Target, an S-protein homolog from Cannabaceae: MVMSNGIMVEGRTKVRIMNELEPVYLNLTCHCKSKDDDIGTKVVAYGEWFEFDFKPNIWGTTLFFCSMSWDNNNTVTTHNFDIYKSSRDKDKGSLCWWMIKVDKPCTRL

Starting design, a minibinder: MIVAERVGNFKEGQRFAVRLPGETEARRATFLEAEGRSLVFRLDDGETVSVPAREVKRVVRPLQ

The predicted pose of the binder on its target:
């Protein structure tokens, strides 16, 4: 439990990124950053998550994007996501929760 | 290939409809907090329920 001199920290947003990579169950490597902040590289085991918080800027231009990958032996495939974007996410809530899943391309050949 | 699926955006006090196991009607509820891999809601009758994040898209809807 955190006390901060009776002052509530308002306007902060939290992003949570959860590893739901089924059926491969691999670790998720995730590197998130914005223009001004670098969250660093996180390795997230299946079923685990990490989160970070920030204060969106007052000009409505805050953008965090993440590079995400898993290592399936000899090849690392990287995907990029705009995990927070003020034009999309501002005023929608203070917790943005994401599940990272395996997707397959359309099977129509 | 990896996709990012949004569970949702949540704010303390936000209103939702939550369908409990074994019930056909959704219950009105208020979001309280995230705890572990679950979201915690207070039903309008005062009960507290926990919904696993994986089930949120299936059983939780924003009110209005």

All structures and binding effects here were predicted rather than measured, and could be mistaken.

## Mutant 1

The variant with leucine in place of Ile2 and isoleucine in place of Phe10 was predicted to bind more weakly than the reference, initially the starting design. Leu2 stayed against the target's Trp70, His79 and Phe81, exchanging Ser69 for Met68 and Ile100. Ile10 kept the backbone hydrogen bonds to target Ser94 and Leu95, but binder Gly8 lost its bond to target Trp97. Looser strand pairing may have been the cost, from either mutation.

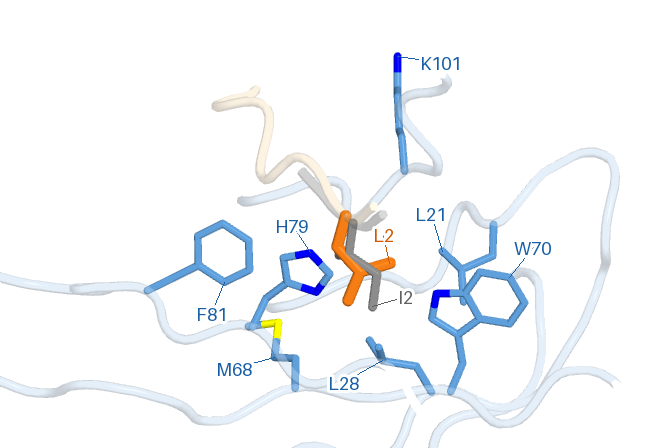
Leucine in place of Ile2 near target Trp70, His79 and Phe81, with the old side chain gray, the new one orange and the target blue. Throughout, dashed lines are the polar contacts of just the one model drawn; some don't hold up in repeat predictions, and the text doesn't count them.

## Mutant 2

Leucine in place of Glu5, with tyrosine in place of Arg37, gave a predicted loss of affinity. Glu5 had formed a salt bridge with target Lys101, while Arg37 had rested on target Met18 and hydrogen-bonded to the backbone of Gly47. The mutant could not be placed reliably on the target, so the cause remained unclear.

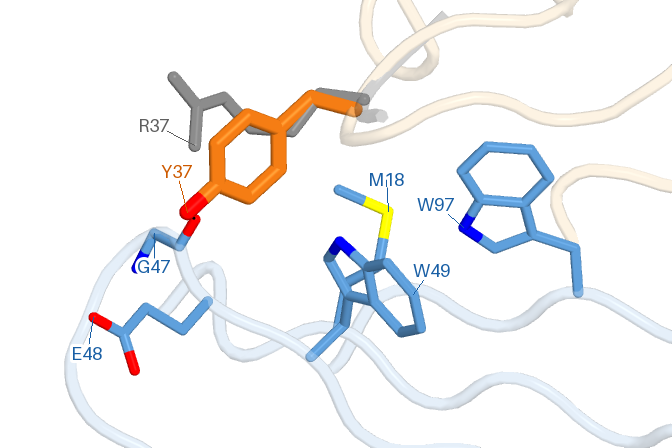
Tyrosine in place of Arg37, near target Met18, Gly47 and Glu48.

## Mutant 3

Judged against the reference, isoleucine in place of Val60 conferred no change in predicted binding. Neither side chain made lasting contact with the target. Binder Arg54 lost its salt bridge to target Glu20 at no evident cost, and Val60 stayed.

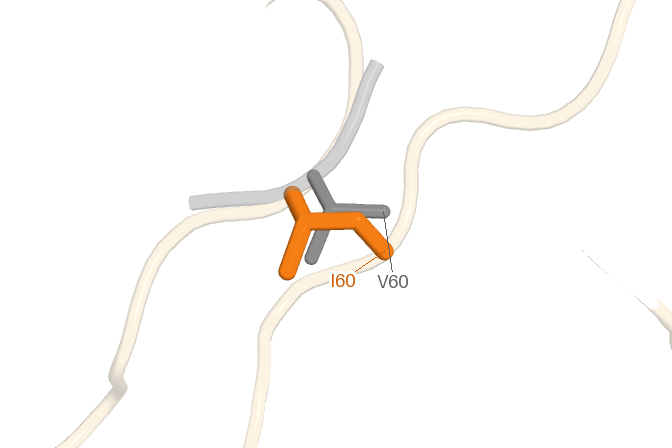
Isoleucine in place of Val60, with no target residue close enough to draw.

## Mutant 4

The variant with isoleucine in place of Val7 and aspartate in place of both Asn9 and Ala34 was a weaker binder in the prediction. Ile7 and Asp9 kept their predecessors' contacts. Ala34 had packed against target Trp97, whereas Asp34 formed salt bridges with target Lys14 and Arg16, touched Leu95 and came close to the like-charged Glu51. Binder Arg37 also left target Met18. The new ion pairs may not have repaid the repulsion and altered packing, though no mutation was isolated.

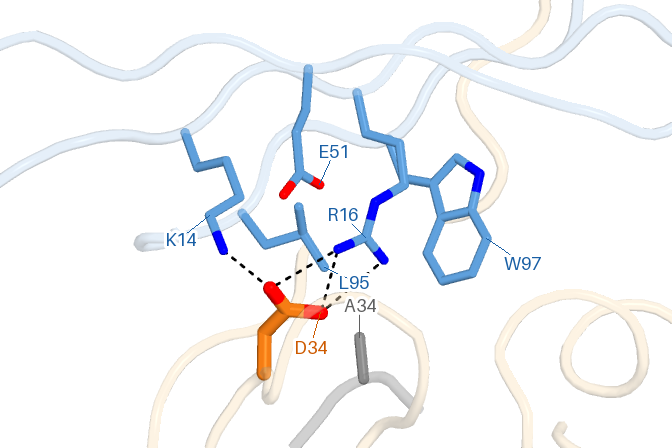
Aspartate in place of Ala34, among target Lys14, Arg16, Glu51, Leu95 and Trp97.

## Mutant 5

Lysine in place of Arg54 left predicted affinity level with the reference. Lysine preserved the positive charge and the salt bridges to target Glu20 and Glu22, so arginine's guanidinium group seemed unnecessary. The mutation was not kept.

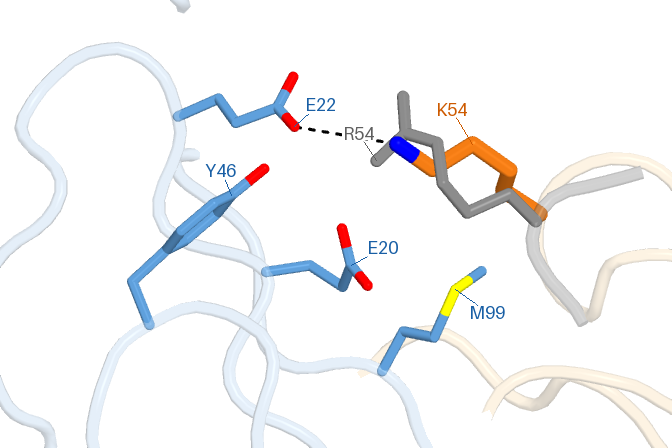
Lysine in place of Arg54, near target Glu20 and Glu22.

## Mutant 6

Glutamine in place of Arg54 conferred no change in computed binding. The salt bridges to target Glu20 and Glu22 gave way to a hydrogen bond and packing with Glu20. A neutral polar side chain apparently served as well, perhaps because water competes strongly with ion pairs. Arg54 stayed.

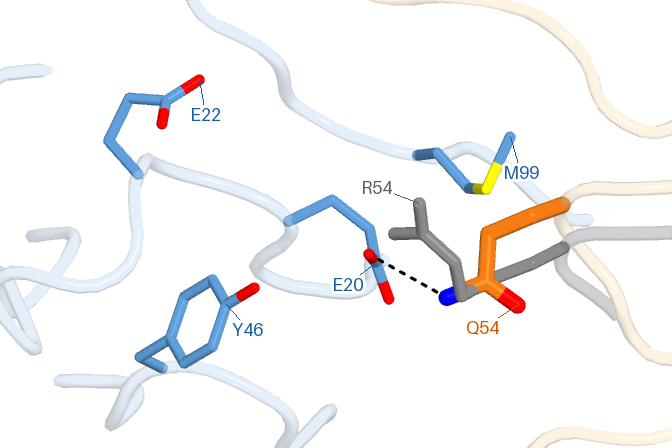
Glutamine in place of Arg54, near target Glu20 and Glu22.

## Mutant 7

The variant with arginine in place of Glu5 and valine in place of Arg37 was predicted to bind much like the reference. Arg5 gave up the salt bridge to target Lys101 but still packed against it and kept the backbone bond to Met99. Val37 still touched target Met18, without the hydrogen bond to Gly47. Neither lost polar contact looked essential, and neither mutation was kept.

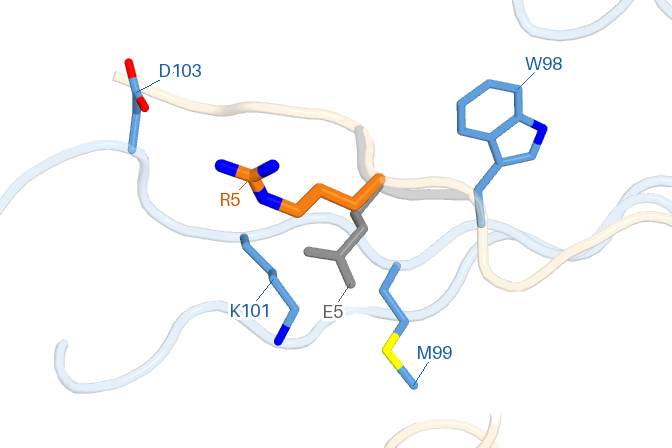
Arginine in place of Glu5, near target Met99 and Lys101.

## Mutant 8

Lysine in place of Asn9, alanine in place of Ser38 and histidine in place of Leu39 brought a large predicted loss of affinity. Asn9 had lain against target Lys92, and Leu39 against target Trp97, which Ser38 only grazed. No dependable binding arrangement emerged. Repulsion from Lys92 and a more polar neighbour for Trp97 were both possible causes.

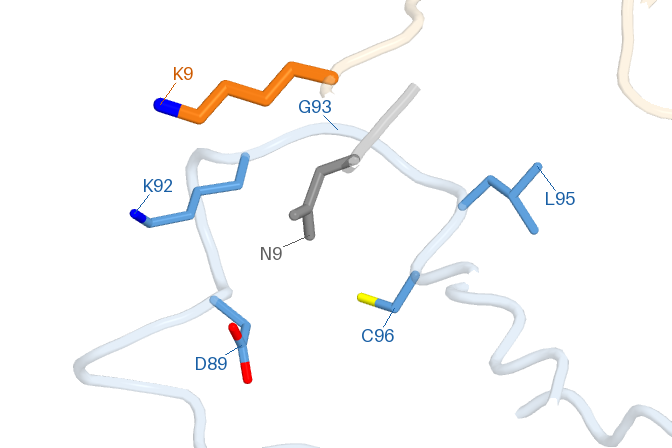
Lysine in place of Asn9, near target Asp89, Lys92 and Cys96.

## Mutant 9

Judged against the reference, tyrosine in place of Asn9 conferred improved predicted binding. Asparagine had touched only target Lys92; tyrosine packed against Asp89, Lys92 and Cys96 and hydrogen-bonded to Asp89. Binder Arg6 also gained contact with Cys96. The ring probably covered surface that the shorter amide could not reach, while its hydroxyl suited the acidic neighbour. This mutant became the reference.

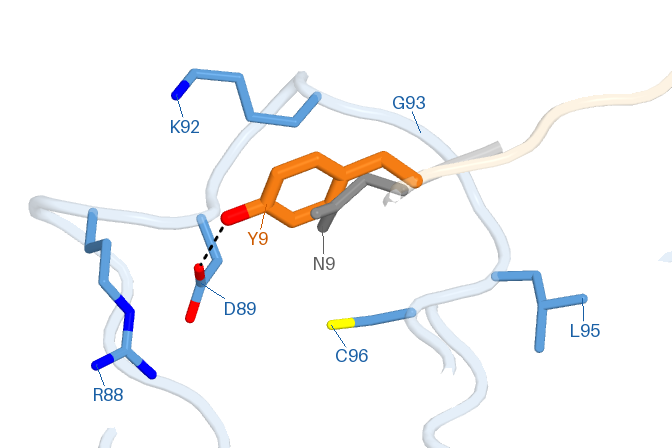
Tyrosine in place of Asn9, near target Asp89, Lys92 and Cys96.

## Mutant 10

The variant with lysine in place of Arg6 was no different from the reference in predicted binding. Both side chains bridged to target Asp89, lay near the like-charged Arg88 and packed against Cys96 and Trp98. Either long, positive side chain seemed to fit, and the reference was unchanged.

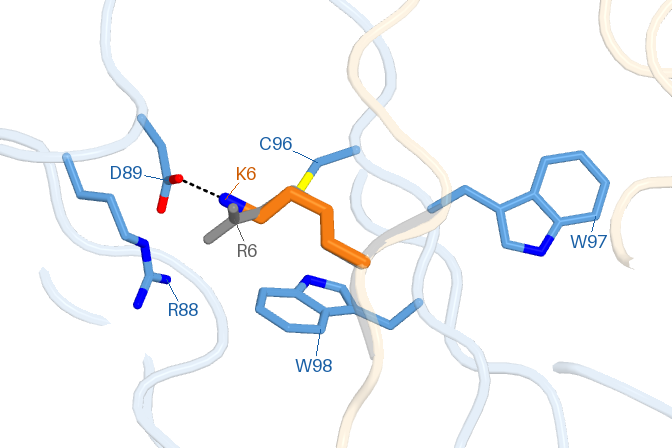
Lysine in place of Arg6, near target Arg88, Asp89 and Trp98.

## Mutant 11

Aspartate in place of Glu5 left computed affinity about even. The shorter acid still formed the salt bridge to target Lys101 and the backbone bond to Met99, although binder Arg6 lost its bridge to target Asp89. Position 5 again looked tolerant, and Glu5 stayed.

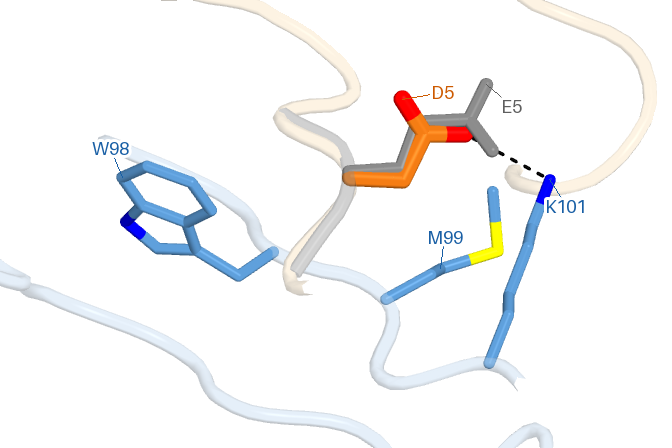
Aspartate in place of Glu5, near target Met99 and Lys101.

## Mutant 12

Glycine in place of Val7, with histidine in place of Lys11, conferred greatly diminished predicted binding, and the complex could not be modelled with confidence. Val7 had bonded to the backbone of target Trp97 and packed against Trp97 and Met99, while Lys11 had only brushed target Gly93 and Ser94. Glycine was the likelier cause, since it removes that packing and favors strands poorly, but it was not tested alone.

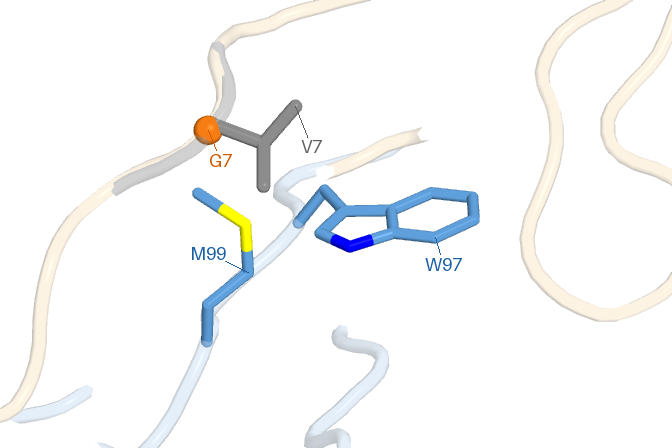
Glycine in place of Val7, beside target Trp97 and Met99.

## Mutant 13

The variant with histidine in place of Val3, lysine in place of Arg6 and arginine in place of Lys11 was predicted to be a stronger binder. His3 kept valine's contacts with target Lys101 and Asp103 and added a hydrogen bond to Asp103, a natural partner for an imidazole. Arg11 settled against target Gly93, which lysine had hardly reached. Lys6 reproduced arginine's contacts and had been neutral alone, so positions 3 and 11 were the likelier contributors. All three mutations entered the reference.

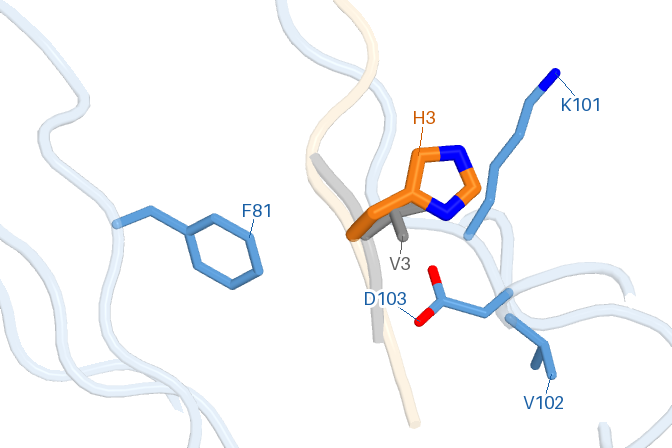
Histidine in place of Val3, near target Lys101 and Asp103.

## Mutant 14

Asparagine in place of both Val7 and Arg37, with isoleucine in place of Phe10, gave a large predicted drop in affinity and no trustworthy placement. Val7 had packed against target Trp97 and Met99, Phe10 against Leu95, and Arg37 against Met18 and Gly47, with a salt bridge to Glu48. A polar amide at position 7 plausibly suited its hydrophobic surroundings badly, though the other mutations could have contributed.

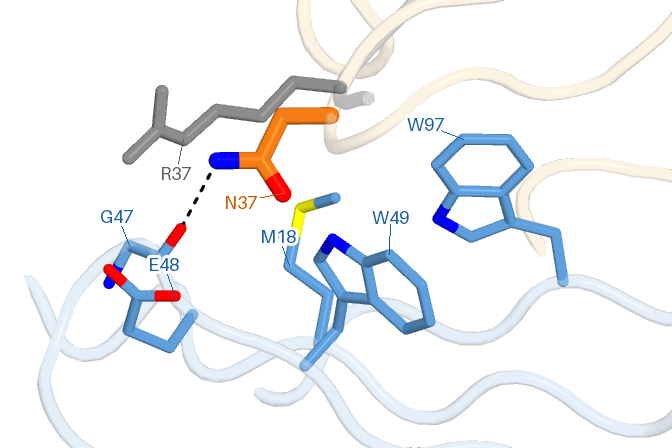
Asparagine in place of Arg37, near target Met18, Gly47 and Glu48.

## Mutant 15

Judged against the reference, tryptophan in place of Ala53 conferred much poorer predicted binding. Alanine, on the binder's helix, had touched target Trp97; tryptophan also reached Glu20 and Met99. However, binder Arg37 lost contact with target Met18, and binder Ile2 traded target Met68 for Lys101. The bulky ring may have shifted the binder out of its close fit despite making more contacts itself.

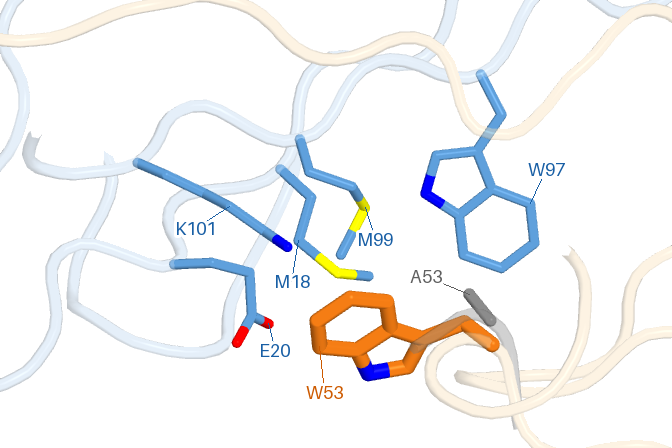
Tryptophan in place of Ala53, near target Glu20, Trp97 and Met99.

## Mutant 16

The variant with serine in place of Met1 and proline in place of Leu39 was a stronger binder in the prediction. Ser1 kept methionine's backbone bond and packing with target Asp103 but no longer touched His79. Pro39 packed against target Trp97, as leucine had. Binder Val7 gained contact with target Trp98, Phe10 with Trp97, and the Gly36 backbone with Trp49, while Arg37 lost its bridge to target Glu48. The compact proline may have allowed closer seating around Trp97, but neither mutation was isolated. Both entered the reference.

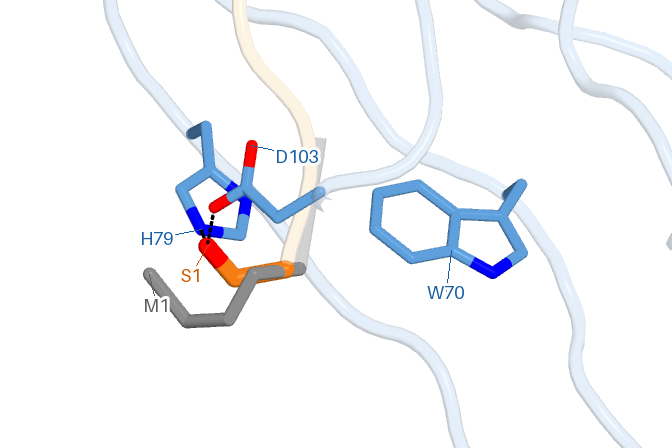
Serine in place of Met1, near target His79 and Asp103.

## Mutant 17

Valine in place of Ile2, with glutamine in place of Glu12, left predicted affinity about the same. Valine retained isoleucine's contacts, including target Leu21, Trp70, His79, Phe81 and Ile100, suggesting that either branched side chain fitted. Position 12 only skimmed target Ser94 before and after. Neither mutation was kept.

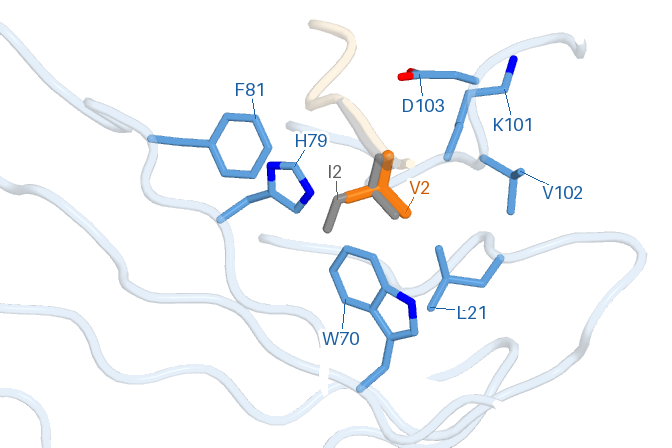
Valine in place of Ile2, near target Leu21, Trp70, His79 and Phe81.

## Mutant 18

Leucine in place of Phe10, with glutamine in place of Glu35, conferred sharply diminished predicted binding. Leu10 kept the backbone bonds and the packing against target Leu95 and Trp97, while position 35 lost only a marginal contact with target Arg16. Binder Lys6, Val7 and Gly36 lost contact with target Cys96, Trp98 and Trp49, respectively. These changes did not readily explain so large a drop, although every mutant lacking the Phe10 ring had fared worse.

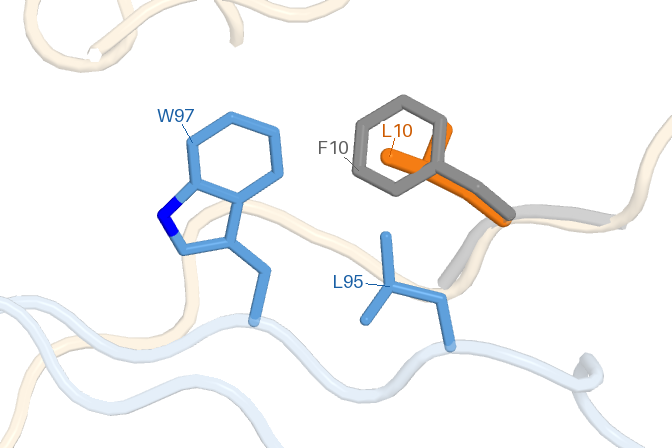
Leucine in place of Phe10, beside target Leu95 and Trp97.

## Mutant 19

The variant with valine in place of Ile2, glutamate in place of Lys6 and tyrosine in place of Arg37 was predicted to bind far more weakly. Glu6 lost the salt bridge to target Asp89 and the packing against Cys96. Tyr37 kept target Met18 but lost arginine's links to Gly47 and Glu20, and binder Arg54 also disengaged from Glu20. Val2 no longer reached target His79 or Phe81. Since valine had been tolerated in mutant 17, the charge reversal and the tyrosine were the likelier causes.

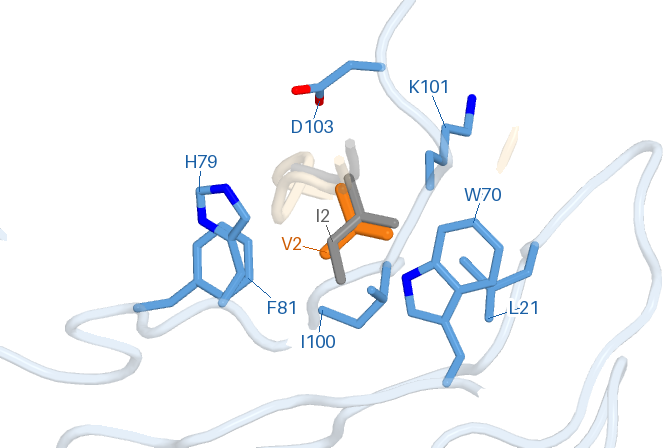
Valine in place of Ile2, near target Trp70, His79, Phe81 and Ile100.

## What the predictions favored

The best design was mutant 16, predicted to bind far better than the start. It carried Ser1, His3, Lys6, Tyr9, Arg11 and Pro39.

Final sequence: SIHAEKVGYFREGQRFAVRLPGETEARRATFLEAEGRSPVFRLDDGETVSVPAREVKRVVRPLQ

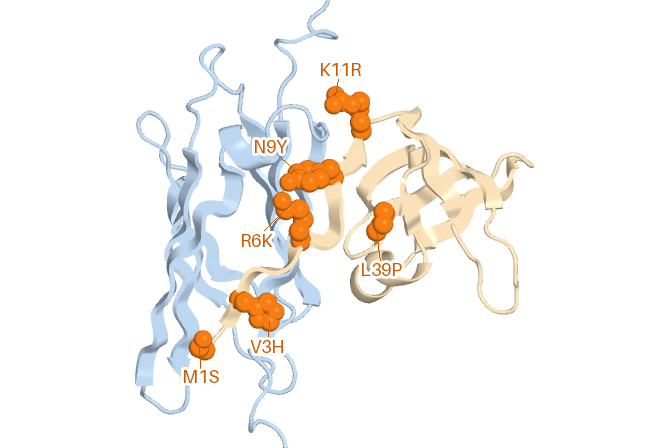
The whole final complex, with the target pale blue, the binder pale orange and the side chains that differ from the start as orange spheres.

The predictions favored a binder whose first ten residues paired, backbone to backbone, along target Ser94 to Asp103. On that strand they favored isoleucine or valine at position 2, against target Trp70 and Phe81; valine at 7, against Trp97 and Met99; and phenylalanine at 10, against Leu95 and Trp97. Tyrosine at 9, reaching target Asp89, was the only mutation to improve predicted binding alone. Lysine or arginine suited position 6 near the same aspartate, and histidine at 3, bonding to target Asp103, came with a gain shared with Arg11.

Around target Trp97, the models favored compact, nonpolar binder residues: Ala34, Pro39 and Ala53. The binder's salt bridges from positions 5 and 54 appeared dispensable.

The predictions argued most directly against bulk at binder position 53. With less certainty, because the mutations came in groups, they also disfavored glycine or asparagine at 7, loss of the ring at 10, acids at 6 or 34, tyrosine at 37 and histidine at 39.